The target was MPN domain-containing protein.

Target sequence: MIYRESRTGKQGVLESPVGINQPAKRVEIVKLKMVKESSLLYKERRVKSPEDASLLFKQFLDEADREYFIVLCLDIKNQPTAINVCHIGSLNSSIVHPREVLKPAIISNAASIIVAHNHPSNDPTPSREDLEVTKRLMEAGKVVGIDVLDHLIVCEESFISLKEKGHM

Starting binder sequence: SLSLKEKQAILRRNLAEMIRKGDPMTEEEARRVADEFKAVKGNTPVYEPMLGVVKMLFPGEKVLDRFLKFLNQ

Co-folded model of the target and the binder:
Amino acid sequence: MIYRESRTGKQGVLESPVGINQPAKRVEIVKLKMVKESSLLYKERRVKSPEDASLLFKQFLDEADREYFIVLCLDIKNQPTAINVCHIGSLNSSIVHPREVLKPAIISNAASIIVAHNHPSNDPTPSREDLEVTKRLMEAGKVVGIDVLDHLIVCEESFISLKEKGHM
Amino acid sequence: SLSLKEKQAILRRNLAEMIRKGDPMTEEEARRVADEFKAVKGNTPVYEPMLGVVKMLFPGEKVLDRFLKFLNQ
């Protein structure tokens, strides 16, 4: 009988708990810093409307098959300076925390930010969690002096601005 | 004296350093950041909310423990 590991065999192998009796598990020691991953061209110089911002976000979200939460950092002239993907997967207040948005915004010295996420369902209706995250972000942003200008929910052919809908 | 906006900028700069350094921040660096944070304490409307943000950004992290150690000295 040839089994690789335990008597539960290959078909019975559970995902090994991370860090428990794993042979030679590489653990990365990392720092938070700004590292250019890629770039895109923005046709406009300034973001003047939710539509301007949505065009930028759609370049990231084209063909997306899951939820992304994205931060667009803006300078004092509302020119985009950086985009950071803060989260991939379902959104809730415990997964997308203001700290995941604000840390990159703080170290990039953003004057303001616009945040966005997509609904792969193509229903742009905000969830309760979307509204809660937005409120928490605005409160913390005000304290640190980084304005949260808008939160967009981006779908394949449409978007909703939470600011325009009166949620901000 | 410093304006509210200038105090906020100083505190935000200190936050940026804590984020970049993380847990390998030295005792000397943590003391300096805490001292600069304390230097603006005379404005409670900025100081206490910003302290709340520091705690929210680094829950359970060693960089927070080092910062609070010197902040409370």

All structures and binding effects described here were computed, and experiments might show something different.

## Mutant 1

The swaps were p.Gln8Val and p.Leu57Val. Binder Gln8, in helix 1, had hydrogen-bonded to the backbone of target Lys142 and Val143 and rested against Val143 and Val144. Binder Leu57, in helix 3, had touched target Arg99 and Lys103, with its backbone hydrogen-bonded to the lysine.

The mutant scored far below the starting design, which remained the current lead. No reliable binding arrangement emerged. Valine lacks both glutamine's amide and leucine's reach, so either swap could have been responsible.

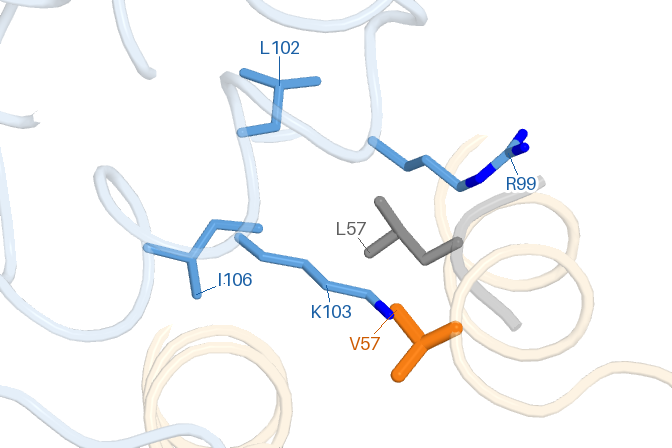
Binder p.Leu57Val is overlaid on the lead's pose near target Arg99 and Lys103, with the old side chain gray, the new one orange and target residues blue. In every panel, a dashed line is a polar contact in that particular model; the description keeps to bonds found in a majority of the models.

## Mutant 2

This mutant paired p.Ala16Met with p.Leu57Gly. Binder Ala16, in helix 1, had only grazed target Ile106 and Ile107, while binder Leu57 had lain against target Arg99 and Lys103.

The predicted effect was strongly negative, and the binder's placement became uncertain. Glycine may have cost packing and loosened helix 3, or methionine may have crowded the target's isoleucines.

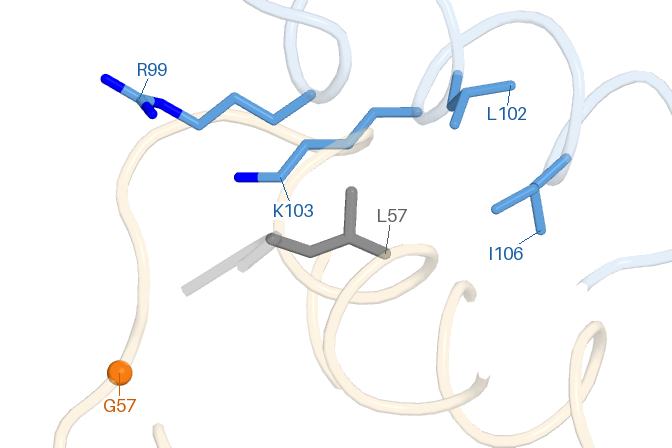
Binder p.Leu57Gly is overlaid on the lead's pose near target Arg99, Leu102, Lys103 and Ile106.

## Mutant 3

Here p.Met56Leu accompanied p.Phe58Val. Binder Met56, in helix 3, had spanned target His97, Pro98 and Arg99, and binder Phe58, in the following loop, had met target Lys103.

The pair scored below the current lead and gave no dependable pose. The shorter, branched replacements perhaps followed this surface less well than a flexible methionine and a broad ring, though their effects could not be separated.

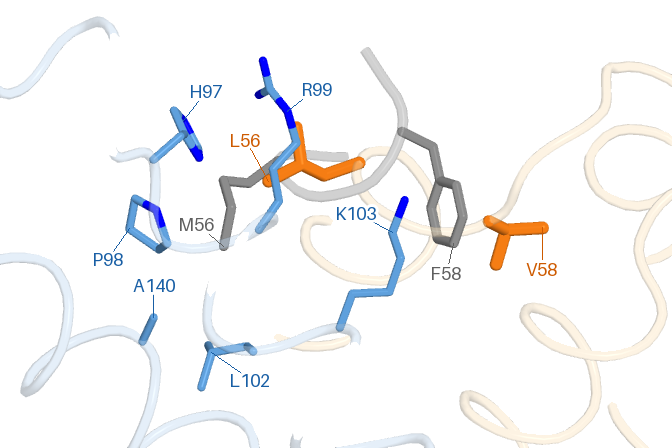
Binder p.Met56Leu and p.Phe58Val appear with target His97, Pro98, Arg99 and Lys103.

## Mutant 4

The swaps were p.Ala16Ser and p.Val53Ile. Binder Ala16 had brushed target Ile106 and Ile107, and binder Val53, in helix 3, had nestled against target Val143 and Val144.

Together they were predicted to destabilize the complex greatly, and new contacts could not be assigned. A hydroxyl beside nonpolar residues, or an extra carbon among closely fitted valines, could have explained the loss.

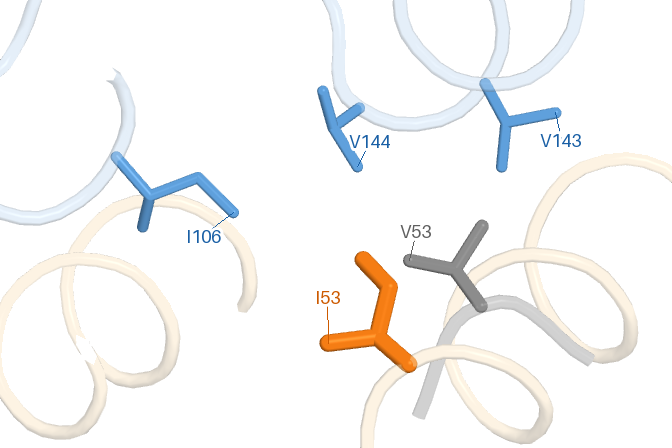
Binder p.Val53Ile is superimposed on the lead's pose beside target Ile106, Val143 and Val144.

## Mutant 5

This mutant combined p.Ile19Tyr and p.Met56Asn. Binder Ile19, in helix 1, had contacted target Leu32, Lys103, Ile106 and Ile107, while binder Met56 had covered target His97, Pro98 and Arg99.

It scored far below the current lead, without a convincing pose. Tyrosine may have been too bulky for the largely aliphatic patch, and asparagine too short and polar to replace methionine.

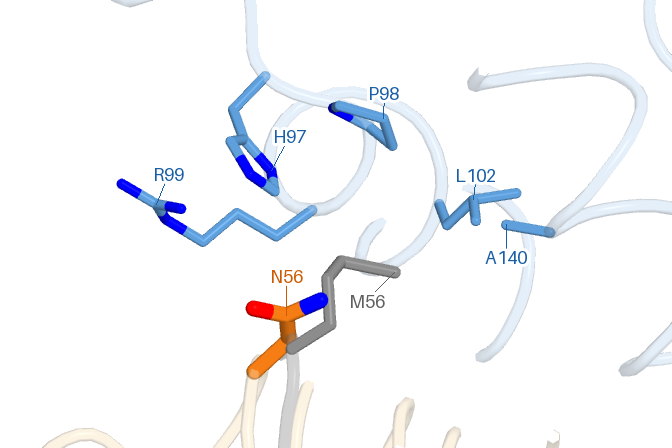
Binder p.Met56Asn is overlaid on the lead's pose near target His97, Pro98 and Arg99.

## Mutant 6

The single swap p.Leu57Phe replaced the binder leucine that had leaned on target Arg99 and Lys103.

Its predicted effect was strongly negative. The binder could not be placed reliably, so contacts offered no explanation. In this sequence background, it may have been unable to accommodate the rigid ring while keeping its seat on the target.

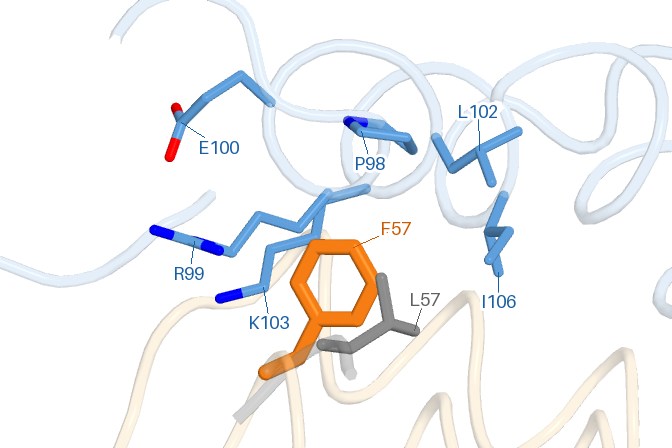
Binder p.Leu57Phe is superimposed on the lead's pose beside target Arg99, Leu102 and Lys103.

## Mutant 7

Here p.Arg12Val came with p.Pro49Ile. Binder Arg12, in helix 1, had hydrogen-bonded to the backbone of target Val144 and lain along Val144 and Ile146. Binder Pro49, in helix 3, had touched target Val143.

The mutant scored far below the current lead, and its pose was unresolved. Valine could not supply arginine's side-chain hydrogen bond, a plausible cost, but the proline swap might also have contributed.

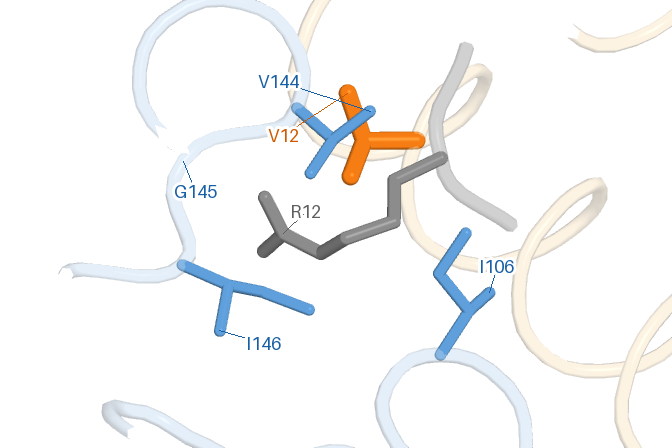
Binder p.Arg12Val is overlaid on the lead's pose near target Val144, Gly145 and Ile146.

## Mutant 8

This time p.Pro49Ile stood alone, changing the binder proline that had sat against target Val143.

It was predicted to destabilize the complex severely, again leaving no trustworthy pose. This swap was therefore damaging even with binder Arg12 intact. Since isoleucine is also nonpolar, proline's compact shape or its constraint on the backbone probably mattered.

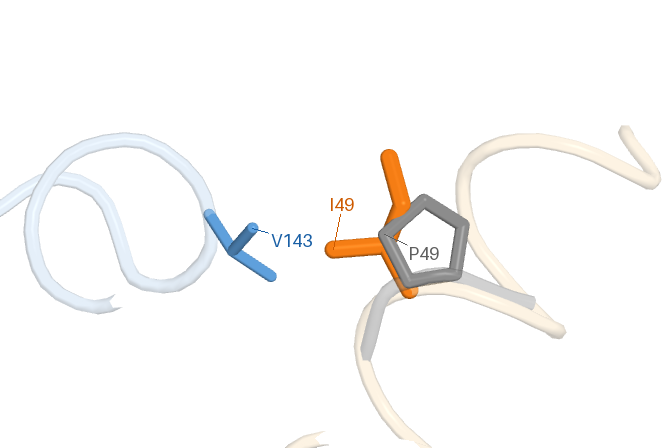
Binder p.Pro49Ile is superimposed on the lead's pose beside target Val143.

## Mutant 9

The swaps were p.Leu11Phe in helix 1 and p.Ala39Arg in helix 2. Neither original binder residue had made consistent contact with the target.

The mutant scored far above the current lead and replaced it, carrying both swaps forward. Binder Phe11 now rested on target Val144, while binder Arg39 found no regular partner on the target. Binder Arg12 gained a hydrogen bond to the backbone of target Gly145, and binder Met50 lost touch with target Val144. The ring plausibly extended the hydrophobic cover over that valine, although neither swap was tested alone.

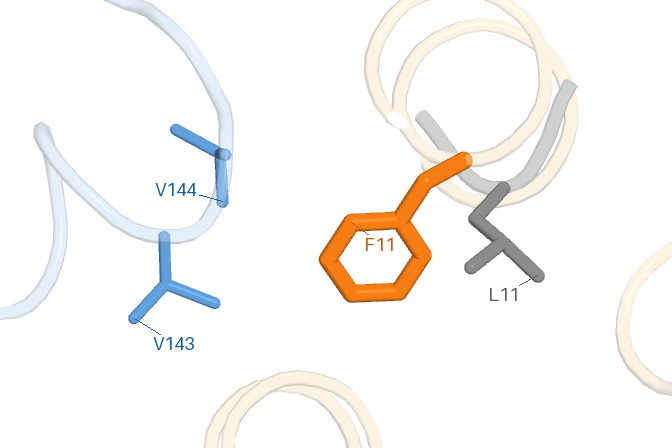
Binder p.Leu11Phe appears with target Val143 and Val144.

## Mutant 10

The swap p.Lys41Ala changed a binder residue in helix 2 that had made no lasting contact with the target.

The predicted effect was positive, and this mutant became the current lead. Binder Ala41 likewise stayed off the target, so contacts did not explain the gain. Alanine's preference for helices may have steadied the binder's fold.

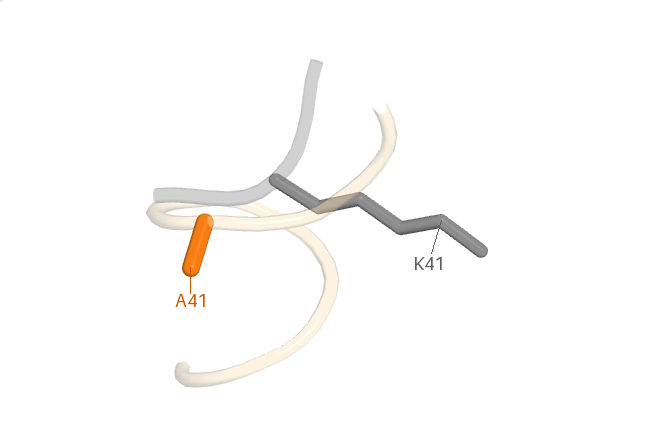
Binder p.Lys41Ala is shown with no target residue near enough to draw.

## Mutant 11

This mutant joined p.Gln8Tyr and p.Pro49Met. In the current lead, binder Gln8 had hydrogen-bonded to the backbone of target Lys142 and Val143 and touched Val144 and Gly145. Binder Pro49 had met target Val143.

The pair scored far below the lead. Binder Tyr8 only skimmed target Lys142 and Val143, while binder Met49 kept the contact with target Val143. Binder Arg12 lost its hydrogen bond to the target backbone at Val144 and gained one at Ala110. Poorer anchoring to this stretch of backbone was a likely cause, though losing proline may also have hurt.

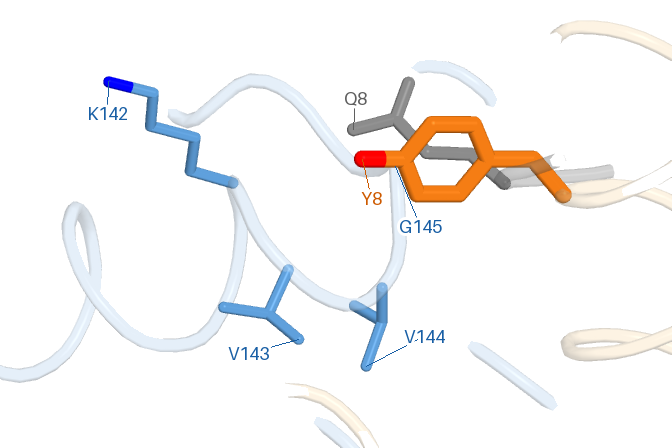
Binder p.Gln8Tyr appears with target Lys142, Val143, Val144 and Gly145.

## Mutant 12

The swaps were p.Arg12Glu and p.Ala16Met. Binder Arg12 had hydrogen-bonded to the backbone of target Val144 and Gly145 and pressed against Val144 and Ile146. Binder Ala16 had lightly contacted target Ile106.

The predicted effect was strongly negative, with no credible pose. Glutamate cannot donate hydrogen bonds to backbone carbonyls as arginine does, which probably mattered. Methionine at binder position 16 had also appeared in mutant 2, but its own effect remained unknown.

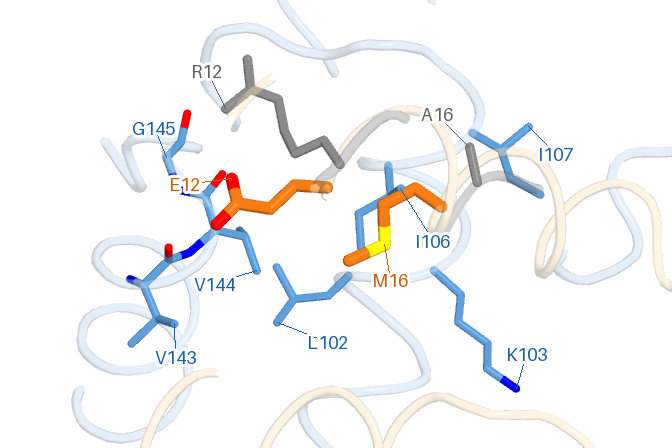
Binder p.Arg12Glu and p.Ala16Met are overlaid on the lead's pose near target Ile106, Ile107, Val144 and Gly145.

## Mutant 13

The single swap p.Gln8Met replaced the binder glutamine that had hydrogen-bonded to the backbone of target Lys142 and Val143.

It was predicted to destabilize the complex. Binder Met8 made only glancing contact with target Lys142 through Gly145, and binder Arg12 added a hydrogen bond to the backbone of target Ala110. Because methionine is similar to glutamine in length, the loss suggested that the amide was the useful feature.

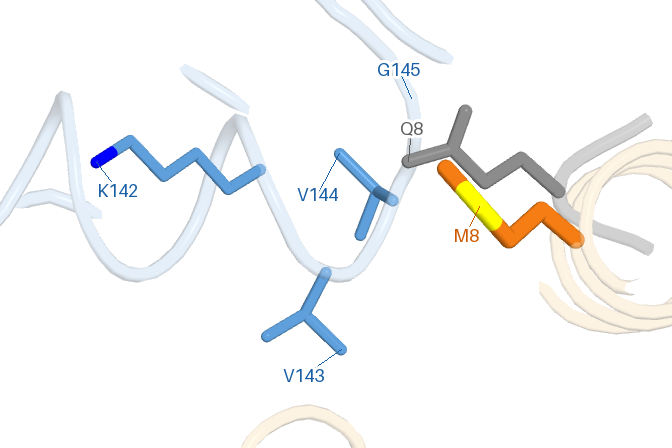
Binder p.Gln8Met appears with target Lys142, Val143, Val144 and Gly145.

## Mutant 14

The swap p.Leu57Phe was now made in the current lead, where binder Leu57 had touched target Arg99 and Lys103 and hydrogen-bonded to the latter through its backbone.

The predicted effect was roughly neutral, and the swap was not kept. Binder Phe57 preserved those contacts and also reached target Leu102 and Ile106. Binder Met56 traded its packing against target Arg99 for a hydrogen bond from its own backbone. Binder Pro59 lost contact with target Arg99, and the salt bridge from binder Glu61 to target Lys103 disappeared. Gains and losses may have cancelled. The contrast with mutant 6 suggested that the intervening swaps had made the ring tolerable.

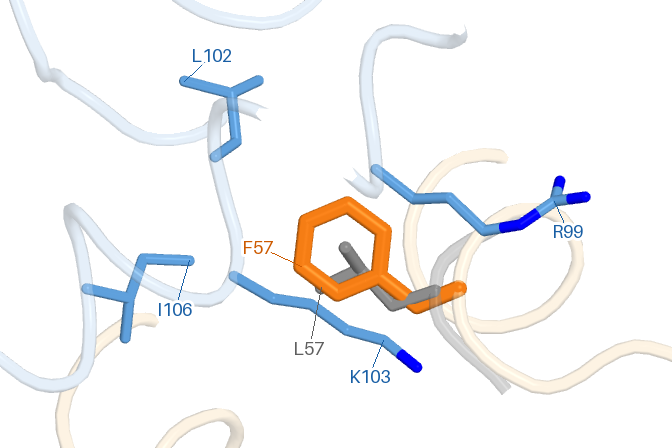
Binder p.Leu57Phe appears with target Arg99, Leu102, Lys103 and Ile106.

## Mutant 15

This mutant combined p.Gln8Asp and p.Ile19Asp. Binder Gln8 had hydrogen-bonded to the target backbone at Lys142 and Val143, and binder Ile19 had rested against target Lys103, Ile106 and Ile107.

It scored far below the current lead, and no binding arrangement could be trusted. A carboxylate facing backbone carbonyls, or one buried against isoleucines, was likely unfavorable, though the two effects were not separated.

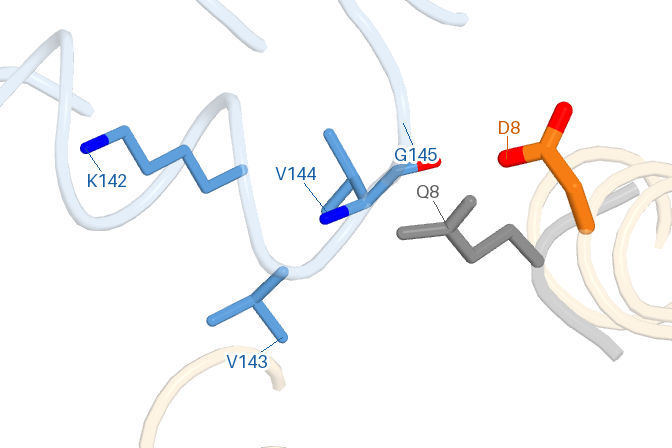
Binder p.Gln8Asp is overlaid on the lead's pose near target Lys142, Val143, Val144 and Gly145.

## Final design

The best design was mutant 10, carrying p.Leu11Phe, p.Ala39Arg and p.Lys41Ala. It scored far above the starting binder, and its interface was predicted with confidence.

Final binder sequence: SLSLKEKQAIFRRNLAEMIRKGDPMTEEEARRVADEFKRVAGNTPVYEPMLGVVKMLFPGEKVLDRFLKFLNQ

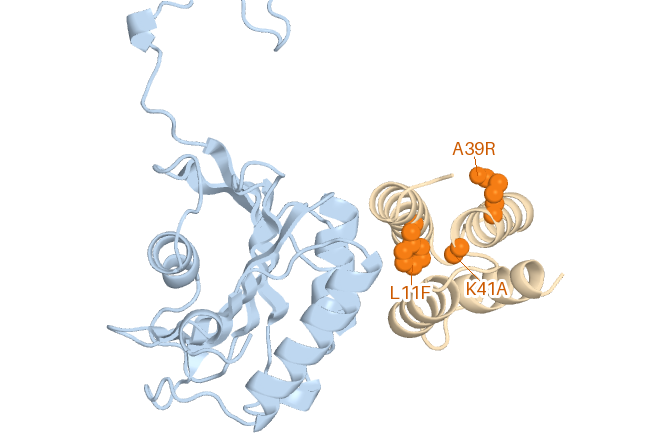
The whole final complex shows the target in pale blue, the binder in pale orange and the side chains changed from the start as orange spheres.

## What the target wanted

Along target Lys142 to Gly145, the predictions favored hydrogen-bond donors that could reach the backbone, supplied by binder Gln8 and Arg12. They also favored nonpolar cover over the target's Val143 and Val144 patch, from binder Pro49, Met50 and Val53 and probably an aromatic ring at position 11.

Aliphatic binder Leu15 and Ile19 covered the patch at target Ile106 and Ile107, with binder Arg20 also touching the latter. Large nonpolar binder residues Met56, Leu57 and Phe58 met the surface formed by target His97 to Arg99 and Lys103, supported by binder Pro59 and the salt bridge from binder Glu61. Away from the interface, alanine was preferred to lysine at binder position 41.

The clearest swaps to avoid were p.Pro49Ile and p.Gln8Met, while p.Leu57Phe was at best neutral. The predictions also disfavored acidic residues at binder positions 8, 12 and 19 and smaller side chains at 56 to 58, though that evidence came only from paired swaps.